# Side-chain replacements in a minibinder against an AcrR family regulator

The target is an AcrR family DNA-binding transcriptional regulator from Halolactibacillus.

Target sequence: MKTKRAIMTGAFQLFAEKGLAFSMSEIADYVGIKKASIYAHFSSKEAMLKAVIEAESEGYFLLNASQKDLKTIFFNILTYHREDTSRALFWKRLLILPPEAMERTVMDQIHQRLDDRFDLVRELISYESDEGKVASDKVDMLTVMFFSLIHGLLSSELIYTTTDMSHMYEDIWQQFTLSMYQSKS

Starting binder sequence: PPPGFFFFFFYYFFFFFRRRGLGEDDLIEAGDFIYDYLKSKGYDELLPAFRRFEERALRAFRRRR

Folding the sequences together gives this model.
């Protein structure tokens, strides 16, 4: 659906730029349609954002669907979000929203997509634990650290625009690997 | 690394770990990761600011219990 996709692209861009402050009129202007045409596709701003969140999460999931290498996944996620500044801004705004800023069903969806992302990586770290390389009681902490490092790097790049932080990616990954395996020595 | 990195690291760590049943010891261990990284790269001038952020994160964790 070309029109629905264009509406979702507009919502994605405007949310990344303005957070919840964007209007349905701004979406209409972005796409070049009448506001009433948006309501033919989405009953509300929140319904539209839920669709955008699902589509963005699907792209993340497809990116890593067949990957079994933690390093490859780490850099794939960084590159996926870094290649599109709007994507990085989109997730930053979602993660800093207070719970009462959006409908509970939207906040529940955000939390579910975070859990889905963690489950992929958690399973791989759990495999390292089954291989005796990682302490079993560290699996959850390392999974949280894995994503916190990624989002910390991405958010820092949005603020420190004169600094190319990509040289840090390898250093951070190597420090994470040391932390992951130090629990066995 | 810019000082904002460890602020964002703790910000996201705090939001993520609450859903996973992690405790104060896990937050301390995550802080030690950043401390060791900063020390290994010679960013000793950032260590006091980092410890202040770590202390705030621990206080926020304790208040929610």
């Amino acid at each position: 659906m070309k029109t629905k996709r264009a509406i979702m692209t507009g919502a994605f861009q405007l949310f990344a730029e303005k957070g919840l402050a964007f209007s349905m009129s701004e979406i209409a202007d972005y796409v070049g349609i009448k506001k009433a045409s948006i309501y033919a596709h989405f009953s509300s701003k929140e319904a539209m954002l839920k669709a955008v969140i699902e589509a963005e999460s699907e792209g993340y999931f497809l990116l890593n669907a067949s990957q079994k290498d933690l390093k490859t996944i780490f850099f794939n996620i960084l590159t996926y979000h870094r290649e599109d500044t709007s994507r990085a801004l989109f997730w930053k705004r979602l993660l800093i929203l207070p719970p009462e800023a959006m409908e509970r069903t939207v906040m529940d969806q955000i939390h579910q997509r975070l859990d889905d992302r963690f489950d992929l990586v958690r399973e791989l770290i759990s495999y390292e634990s089954d291989e005796g390389k990682v302490a079993s009681d560290k699996v959850d902490m390392l999974t949280v650290m894995f994503f916190s490092l990624i989002h910390g790097l991405l958010s820092s790049e949005l603020i420190y625009t004169t600094t190319d932080m990509s040289h840090m990616y390898e250093d951070i990954w190597q420090q994470f690997t040391l932390s992951m395996y130090q629990s066995k020595s | 690394p810019p000082p904002g990195f460890f602020f964002f690291f703790f910000y996201y760590f705090f939001f993520f770990f609450r859903r996973r049943g992690l405790g104060e010891d896990d937050l301390i261990e995550a802080g030690d990761f950043i401390y060791d990284y900063l020390k290994s790269k010679g960013y000793d001038e950032l260590l006091p600011a980092f410890r202040r952020f770590e202390e705030r994160a621990l206080r926020a964790f304790r208040r929610r219990r």

All structures and binding effects here are computed rather than measured, and the predictions may be mistaken.

## 1. Tyr12Glu

The binder with Tyr12Glu is expected to bind less avidly than the current lead, the starting design. Tyr12, in the binder's first helix, lies against target Leu95, Ser148, His151 and Gly152 and hydrogen-bonds to Ser155. The mutant cannot be placed reliably on the target. Glutamate probably covers too little of this surface and brings a charge that is costly to bury.

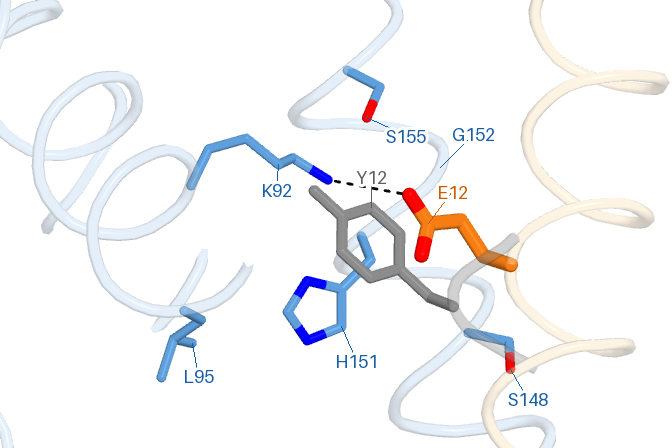
Tyr12Glu near target Leu95, His151 and Ser155, with the old side chain gray, the new one orange and target residues blue. These views use one predicted model apiece and draw its polar contacts as dashes; the description keeps to bonds found in a majority of the models.

## 2. Tyr12Thr + Phe13Leu

Tyr12Thr + Phe13Leu is predicted to weaken binding. In the lead, neighboring Phe13 rests on target Val144, Met145 and Ser148 and shares a backbone hydrogen bond with Ser148. With both rings gone, no dependable binding arrangement emerges. Threonine is probably too short to fill Tyr12's place, although this mutant alone cannot separate the replacements.

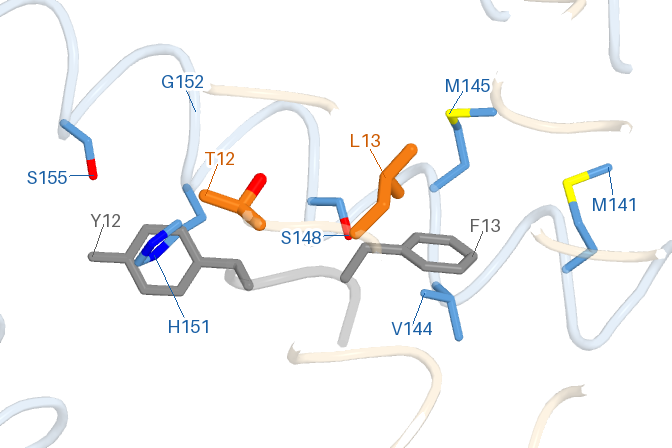
Tyr12Thr + Phe13Leu beside target Val144, Met145, Ser148 and Ser155.

## 3. Ile34Leu

The modeled complex suggests that Ile34Leu leaves binding about the same. Ile34, in the second helix, only grazes target Leu149. Leucine makes no lasting contact, while binder Tyr12 gains one with target Ile96. Exchanging similar hydrophobic side chains at so marginal a position seems to matter little, and the lead stands.

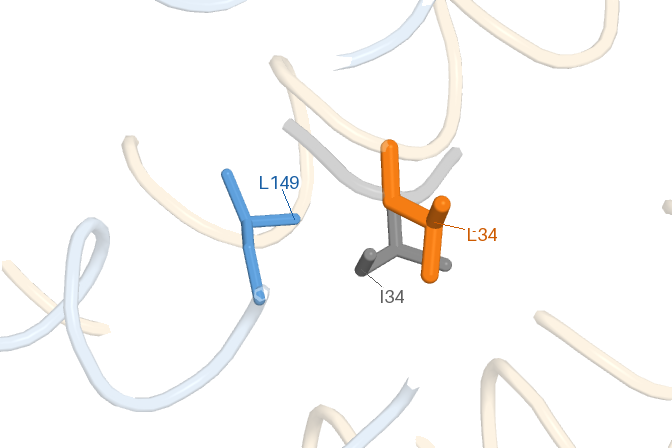
Ile34Leu next to target Leu149.

## 4. Phe15Pro

Predicted affinity after Phe15Pro is reduced, and the mutant's position on the target is uncertain. Phe15 merely brushes target Leu95, so lost packing is an unlikely explanation. Proline lacks the amide hydrogen needed for helical hydrogen bonding and probably distorts the first helix, which supplies much of the interface.

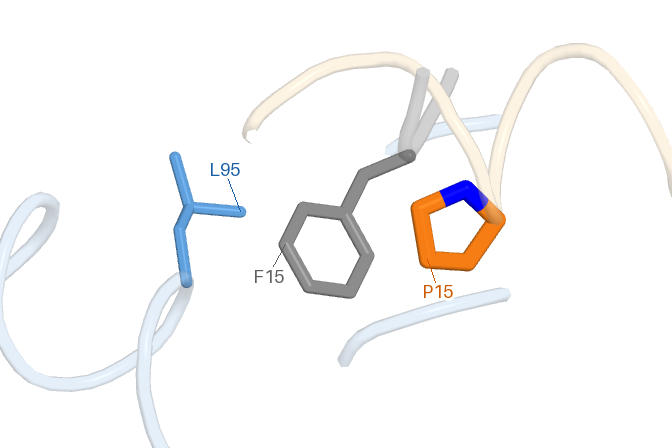
Phe15Pro, overlaid on the lead's pose, near target Leu95.

## 5. Phe33Glu

The binder with Phe33Glu is expected to bind less avidly than the current lead. Phe33 projects from the second helix onto target Met145, Leu149, Gln175, Phe176 and Ser179. The mutant yields no trustworthy complex, plausibly because this largely nonpolar patch cannot repay a carboxylate for the water it must shed.

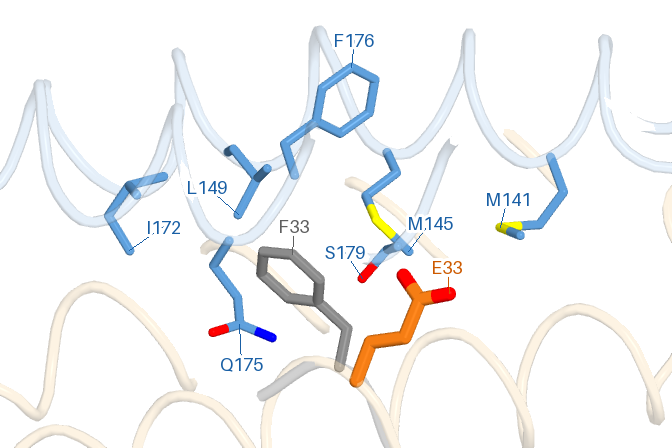
Phe33Glu, overlaid on the lead's pose, among target Met145, Leu149, Gln175 and Phe176.

## 6. Phe8Tyr

Phe8Tyr is predicted to leave binding essentially unchanged. Phe8, early in the first helix, covers target Gly152, Ser155, Ser156 and Ile159. Tyrosine gives up Ser156, keeps the others and reaches target Lys92 and Ile96. The site apparently accepts either ring, but the hydroxyl forms no hydrogen bond, and the replacement is not kept.

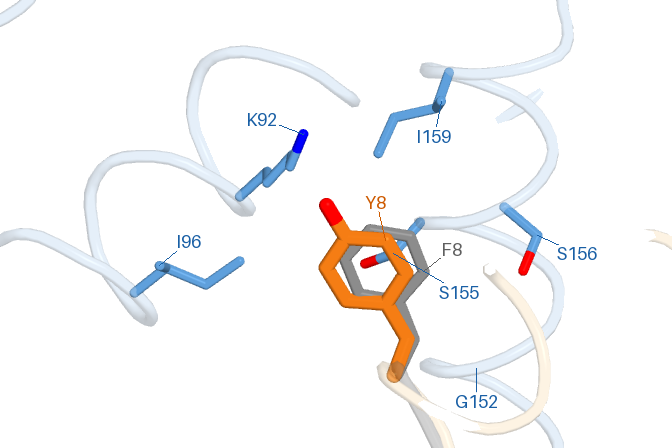
Phe8Tyr with target Lys92, Ile96, Ser156 and Ile159.

## 7. Pro3Val

The modeled complex suggests that Pro3Val makes little difference to binding. Pro3, at the start of the first helix, skims target Tyr160, and valine has no consistent partner. Binder Pro1 and Pro2 lose their packing on target Tyr160, Met165 and Met168, while Tyr12 picks up target Ile96. These terminal contacts may therefore contribute little. Pro3 stays.

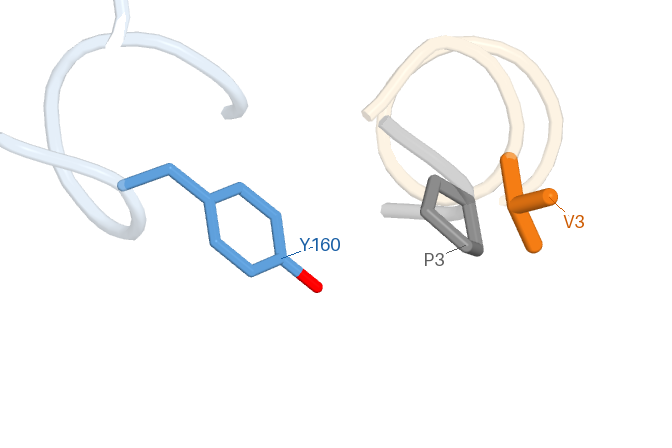
Pro3Val beside target Tyr160.

## 8. Phe15Ile

Predicted affinity after Phe15Ile is about unchanged. The faint contact with target Leu95 disappears, and binder Tyr12 gains a hydrogen bond to target Lys92. The ring thus seems dispensable, supporting the inference that proline's problem here lies in the backbone. The lead retains Phe15.

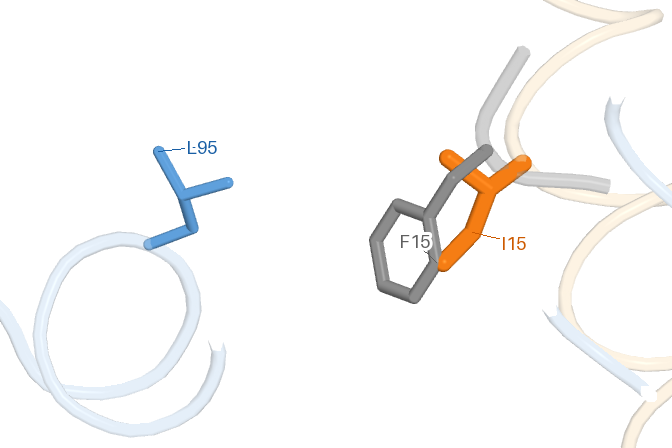
Phe15Ile near target Leu95.

## 9. Phe13Asp + Arg20Glu

The binder with Phe13Asp + Arg20Glu is expected to bind less avidly than the current lead. Arg20, at the end of the first helix, forms salt bridges with target Asp115 and Asp119 and leans on Phe118. No reliable complex is found for the mutant. Glu20 would face like charges, and Asp13 would put a charge against target Val144 and Met145. Either could be responsible.

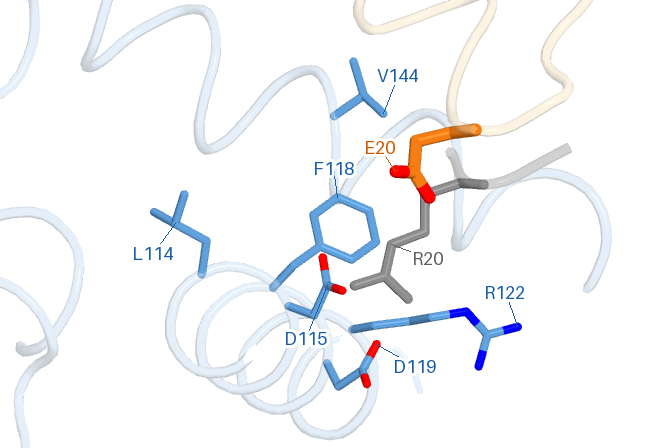
The Arg20Glu replacement near target Asp115, Phe118 and Asp119.

## 10. Phe13Leu

Phe13Leu is predicted to strengthen binding, and this mutant becomes the current lead. Leucine keeps the packing and backbone hydrogen bond at target Ser148 but not the contacts with Val144 and Met145. Binder Tyr12 gains target Ile96, while binder Leu22 and Asp26 lose target Met141.

These contacts do not readily explain the gain; perhaps a smaller nonpolar side chain lets the helix seat better. The result also points to Tyr12Thr as the harmful replacement in mutant 2.

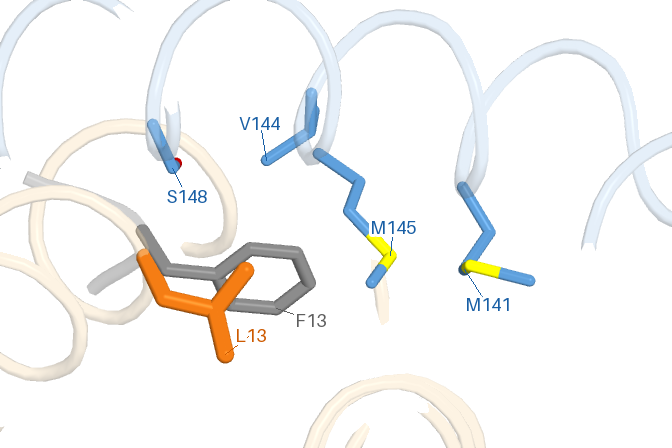
Phe13Leu beside target Val144, Met145 and Ser148.

## 11. Phe16Tyr + Asp25Lys

The modeled complex suggests that Phe16Tyr + Asp25Lys loosens binding relative to the new lead. In the first helix, Tyr16 meets the same target residues as Phe16: Phe118, Val144, Phe147 and His151. Position 25, in the second helix, stays clear of the target, and binder Tyr12 loses target Gly152. An unpaired hydroxyl in a nonpolar site could be costly, but so could the charge reversal.

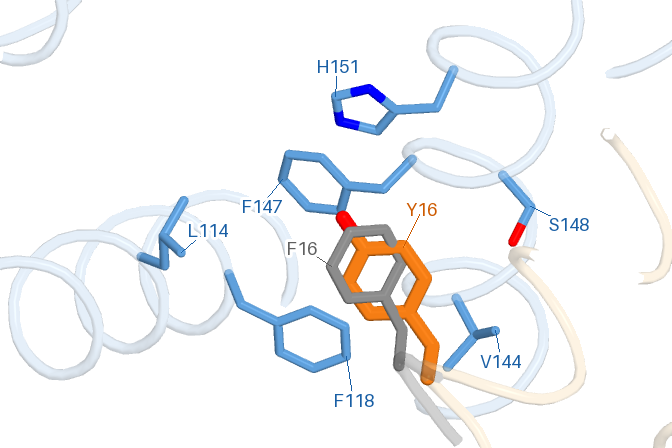
The Phe16Tyr replacement among target Phe118, Val144, Phe147 and His151.

## 12. Phe17His + Lys41Arg

Predicted affinity after Phe17His + Lys41Arg is reduced, with no well-defined placement on the target. In the lead, Phe17 of the first helix sits on target Val144, and Lys41 of the second lies against target Asp171 in a salt bridge. Arginine preserves that charge, so the more polar histidine is the likelier cause, although neither is tested alone.

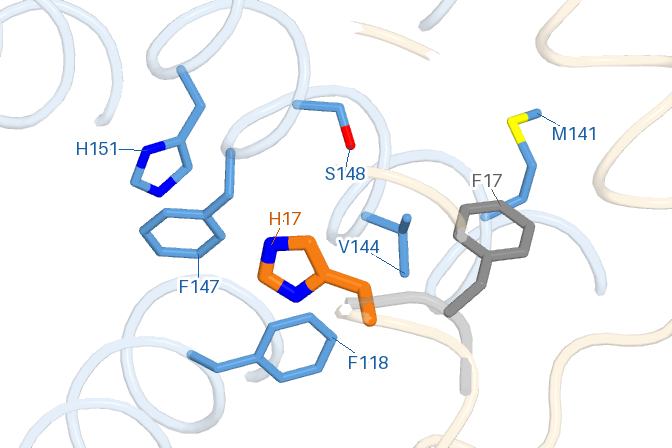
The Phe17His replacement near target Met141, Val144 and Phe147.

## 13. Arg20Tyr + Tyr37Met

The binder with Arg20Tyr + Tyr37Met is expected to bind more avidly than the current lead, and both replacements are carried forward. Arg20 pairs with target Asp115 but also sits close to the positive target Arg122. Tyrosine hydrogen-bonds to Asp115 and still packs on target Phe118, without that repulsion.

In the second helix, Tyr37 covers target Asp171, Ile172 and Gln175, whereas methionine only grazes Gln175. Binder Glu29 also stops packing on target Lys138. Relief of repulsion is a plausible source of the gain, but neither replacement is isolated.

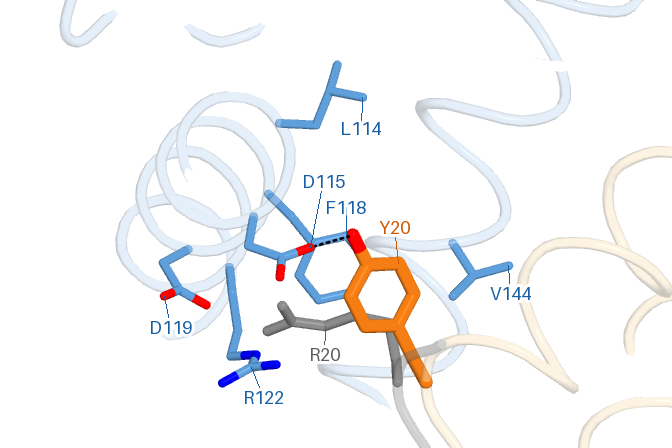
The Arg20Tyr replacement with target Asp115, Phe118 and Arg122.

## 14. Glu29Asp

Glu29Asp is predicted to weaken binding greatly. Glu29, in the second helix, forms a salt bridge with target Lys138 and packs on Met141. Aspartate, one methylene shorter, keeps the bridge but loses that packing, and binder Ala30 loses target Met145. Charge alone appears insufficient. Aspartate's poorer helix propensity may add to a penalty that seems large for these contact changes.

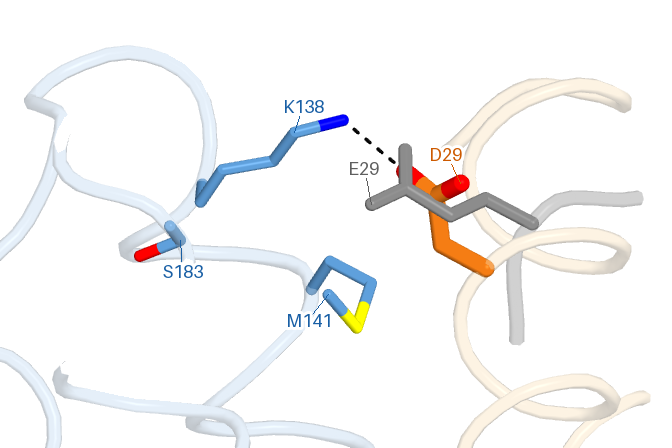
Glu29Asp beside target Lys138 and Met141.

## 15. Phe9Ala

The modeled complex suggests that Phe9Ala tightens binding, making this mutant the current lead. Phe9, in the first helix, presses on target Met145, Ser148 and Leu149, whereas alanine only lightly meets Ser148, Leu149 and Gly152. Binder Phe17 and Ala30 now reach target Met141, with Ala30 leaving Met145. The ring may have been crowding the interface, and alanine also suits a helix well.

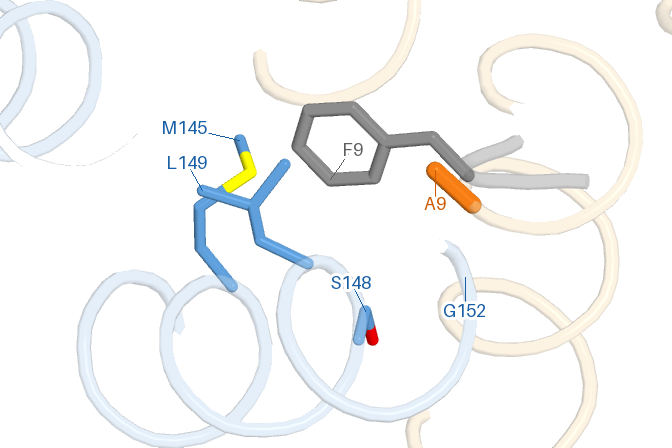
Phe9Ala facing target Met145, Ser148, Leu149 and Gly152.

## 16. Phe33Met

Predicted affinity after Phe33Met is roughly unchanged, so Phe33 stays. In the current lead its ring contacts target Met145, Gln175 and Ser179; methionine trades Gln175 for Met141. Taken with Phe33Glu, this suggests that the site needs nonpolar bulk but not necessarily a ring.

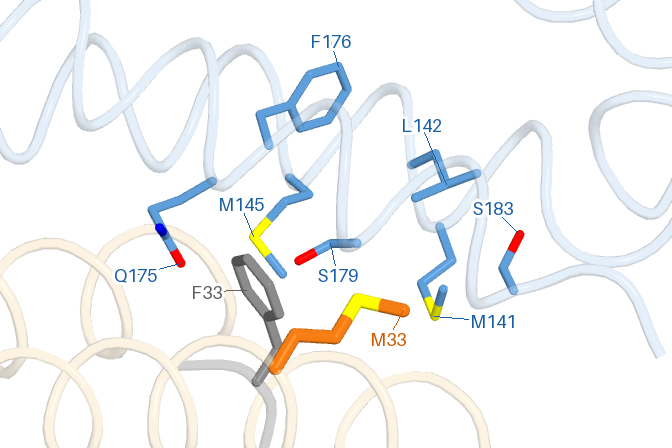
Phe33Met among target Met141, Met145, Gln175 and Ser179.

## 17. Lys41Glu

The binder with Lys41Glu is expected to bind about as avidly as the current lead. The salt bridge to target Asp171 vanishes, and binder Phe15 gains packing on target Ile96. Glutamate can presumably turn toward water, and an exposed ion pair often contributes little. Lys41 is retained.

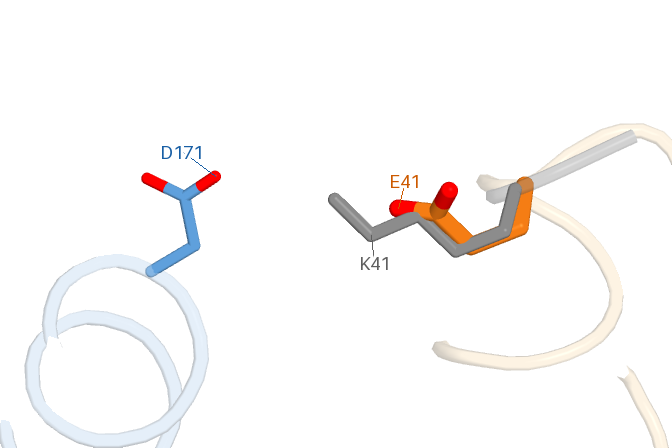
Lys41Glu near target Asp171.

## 18. Asp26Ser + Glu55Asp

Asp26Ser + Glu55Asp is predicted to strengthen binding, and both replacements are kept. Asp26, in the second helix, pairs with target Lys138 and packs on Met141; serine loses the salt bridge and just brushes Met141. Position 55, in the third helix, has no persistent target contact either way. Binder Phe16 gains target Leu95, while Tyr12 loses target Ile96. These shifts do not clearly explain the improvement or assign it to either replacement.

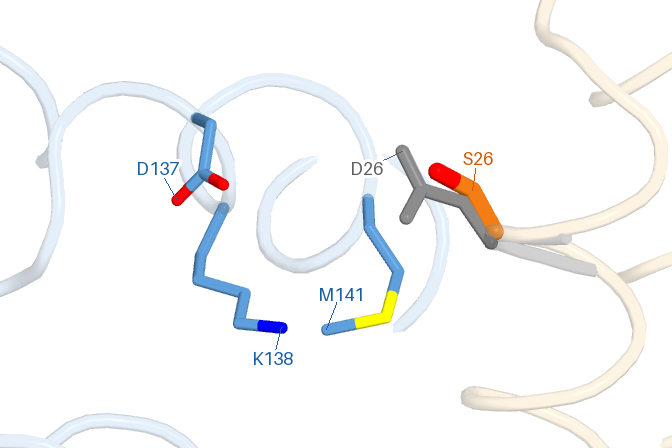
The Asp26Ser replacement near target Asp137, Lys138 and Met141.

## The final design and what the target favors

Mutant 18 is the best design overall, combining Phe9Ala + Phe13Leu + Arg20Tyr + Asp26Ser + Tyr37Met + Glu55Asp. It is predicted to bind far better than the starting design, through a confidently modeled interface.

Final binder sequence: PPPGFFFFAFYYLFFFFRRYGLGEDSLIEAGDFIYDMLKSKGYDELLPAFRRFEDRALRAFRRRR

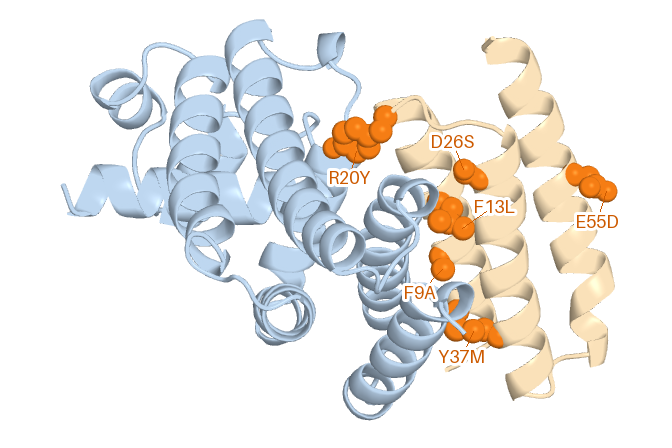
The final complex, with the target pale blue, the binder pale orange and side chains that differ from the start as orange spheres.

The predictions favor a largely nonpolar first helix laid along target residues 144 to 159. Binder Phe5, Phe8, Tyr12 and Phe16 supply its rings, with Tyr12 hydrogen-bonding to target Ser155 and position 8 also accepting tyrosine. Between them, less bulk is preferred: alanine at 9 and leucine at 13, which in the final model contacts target Val144 and Met145 as well as Ser148. Binder Phe17 covers target Met141 and Val144, and neutral Tyr20 appears suited to the mixed charges of target Asp115 and Arg122.

On the second helix, the predictions favor a large nonpolar residue at 33, against target Met145, and glutamate at 29, long enough both to pair with target Lys138 and to pack on Met141. Binder positions 3, 34 and 41 tolerate the replacements tried, and 15 tolerates isoleucine.

The models argue against acidic residues at binder positions 12 and 33, threonine at 12, proline in the middle of the first helix and shortening Glu29. Added polarity at 13, 16 or 17 and a negative charge at 20 are also suspect, although that evidence comes only from paired replacements.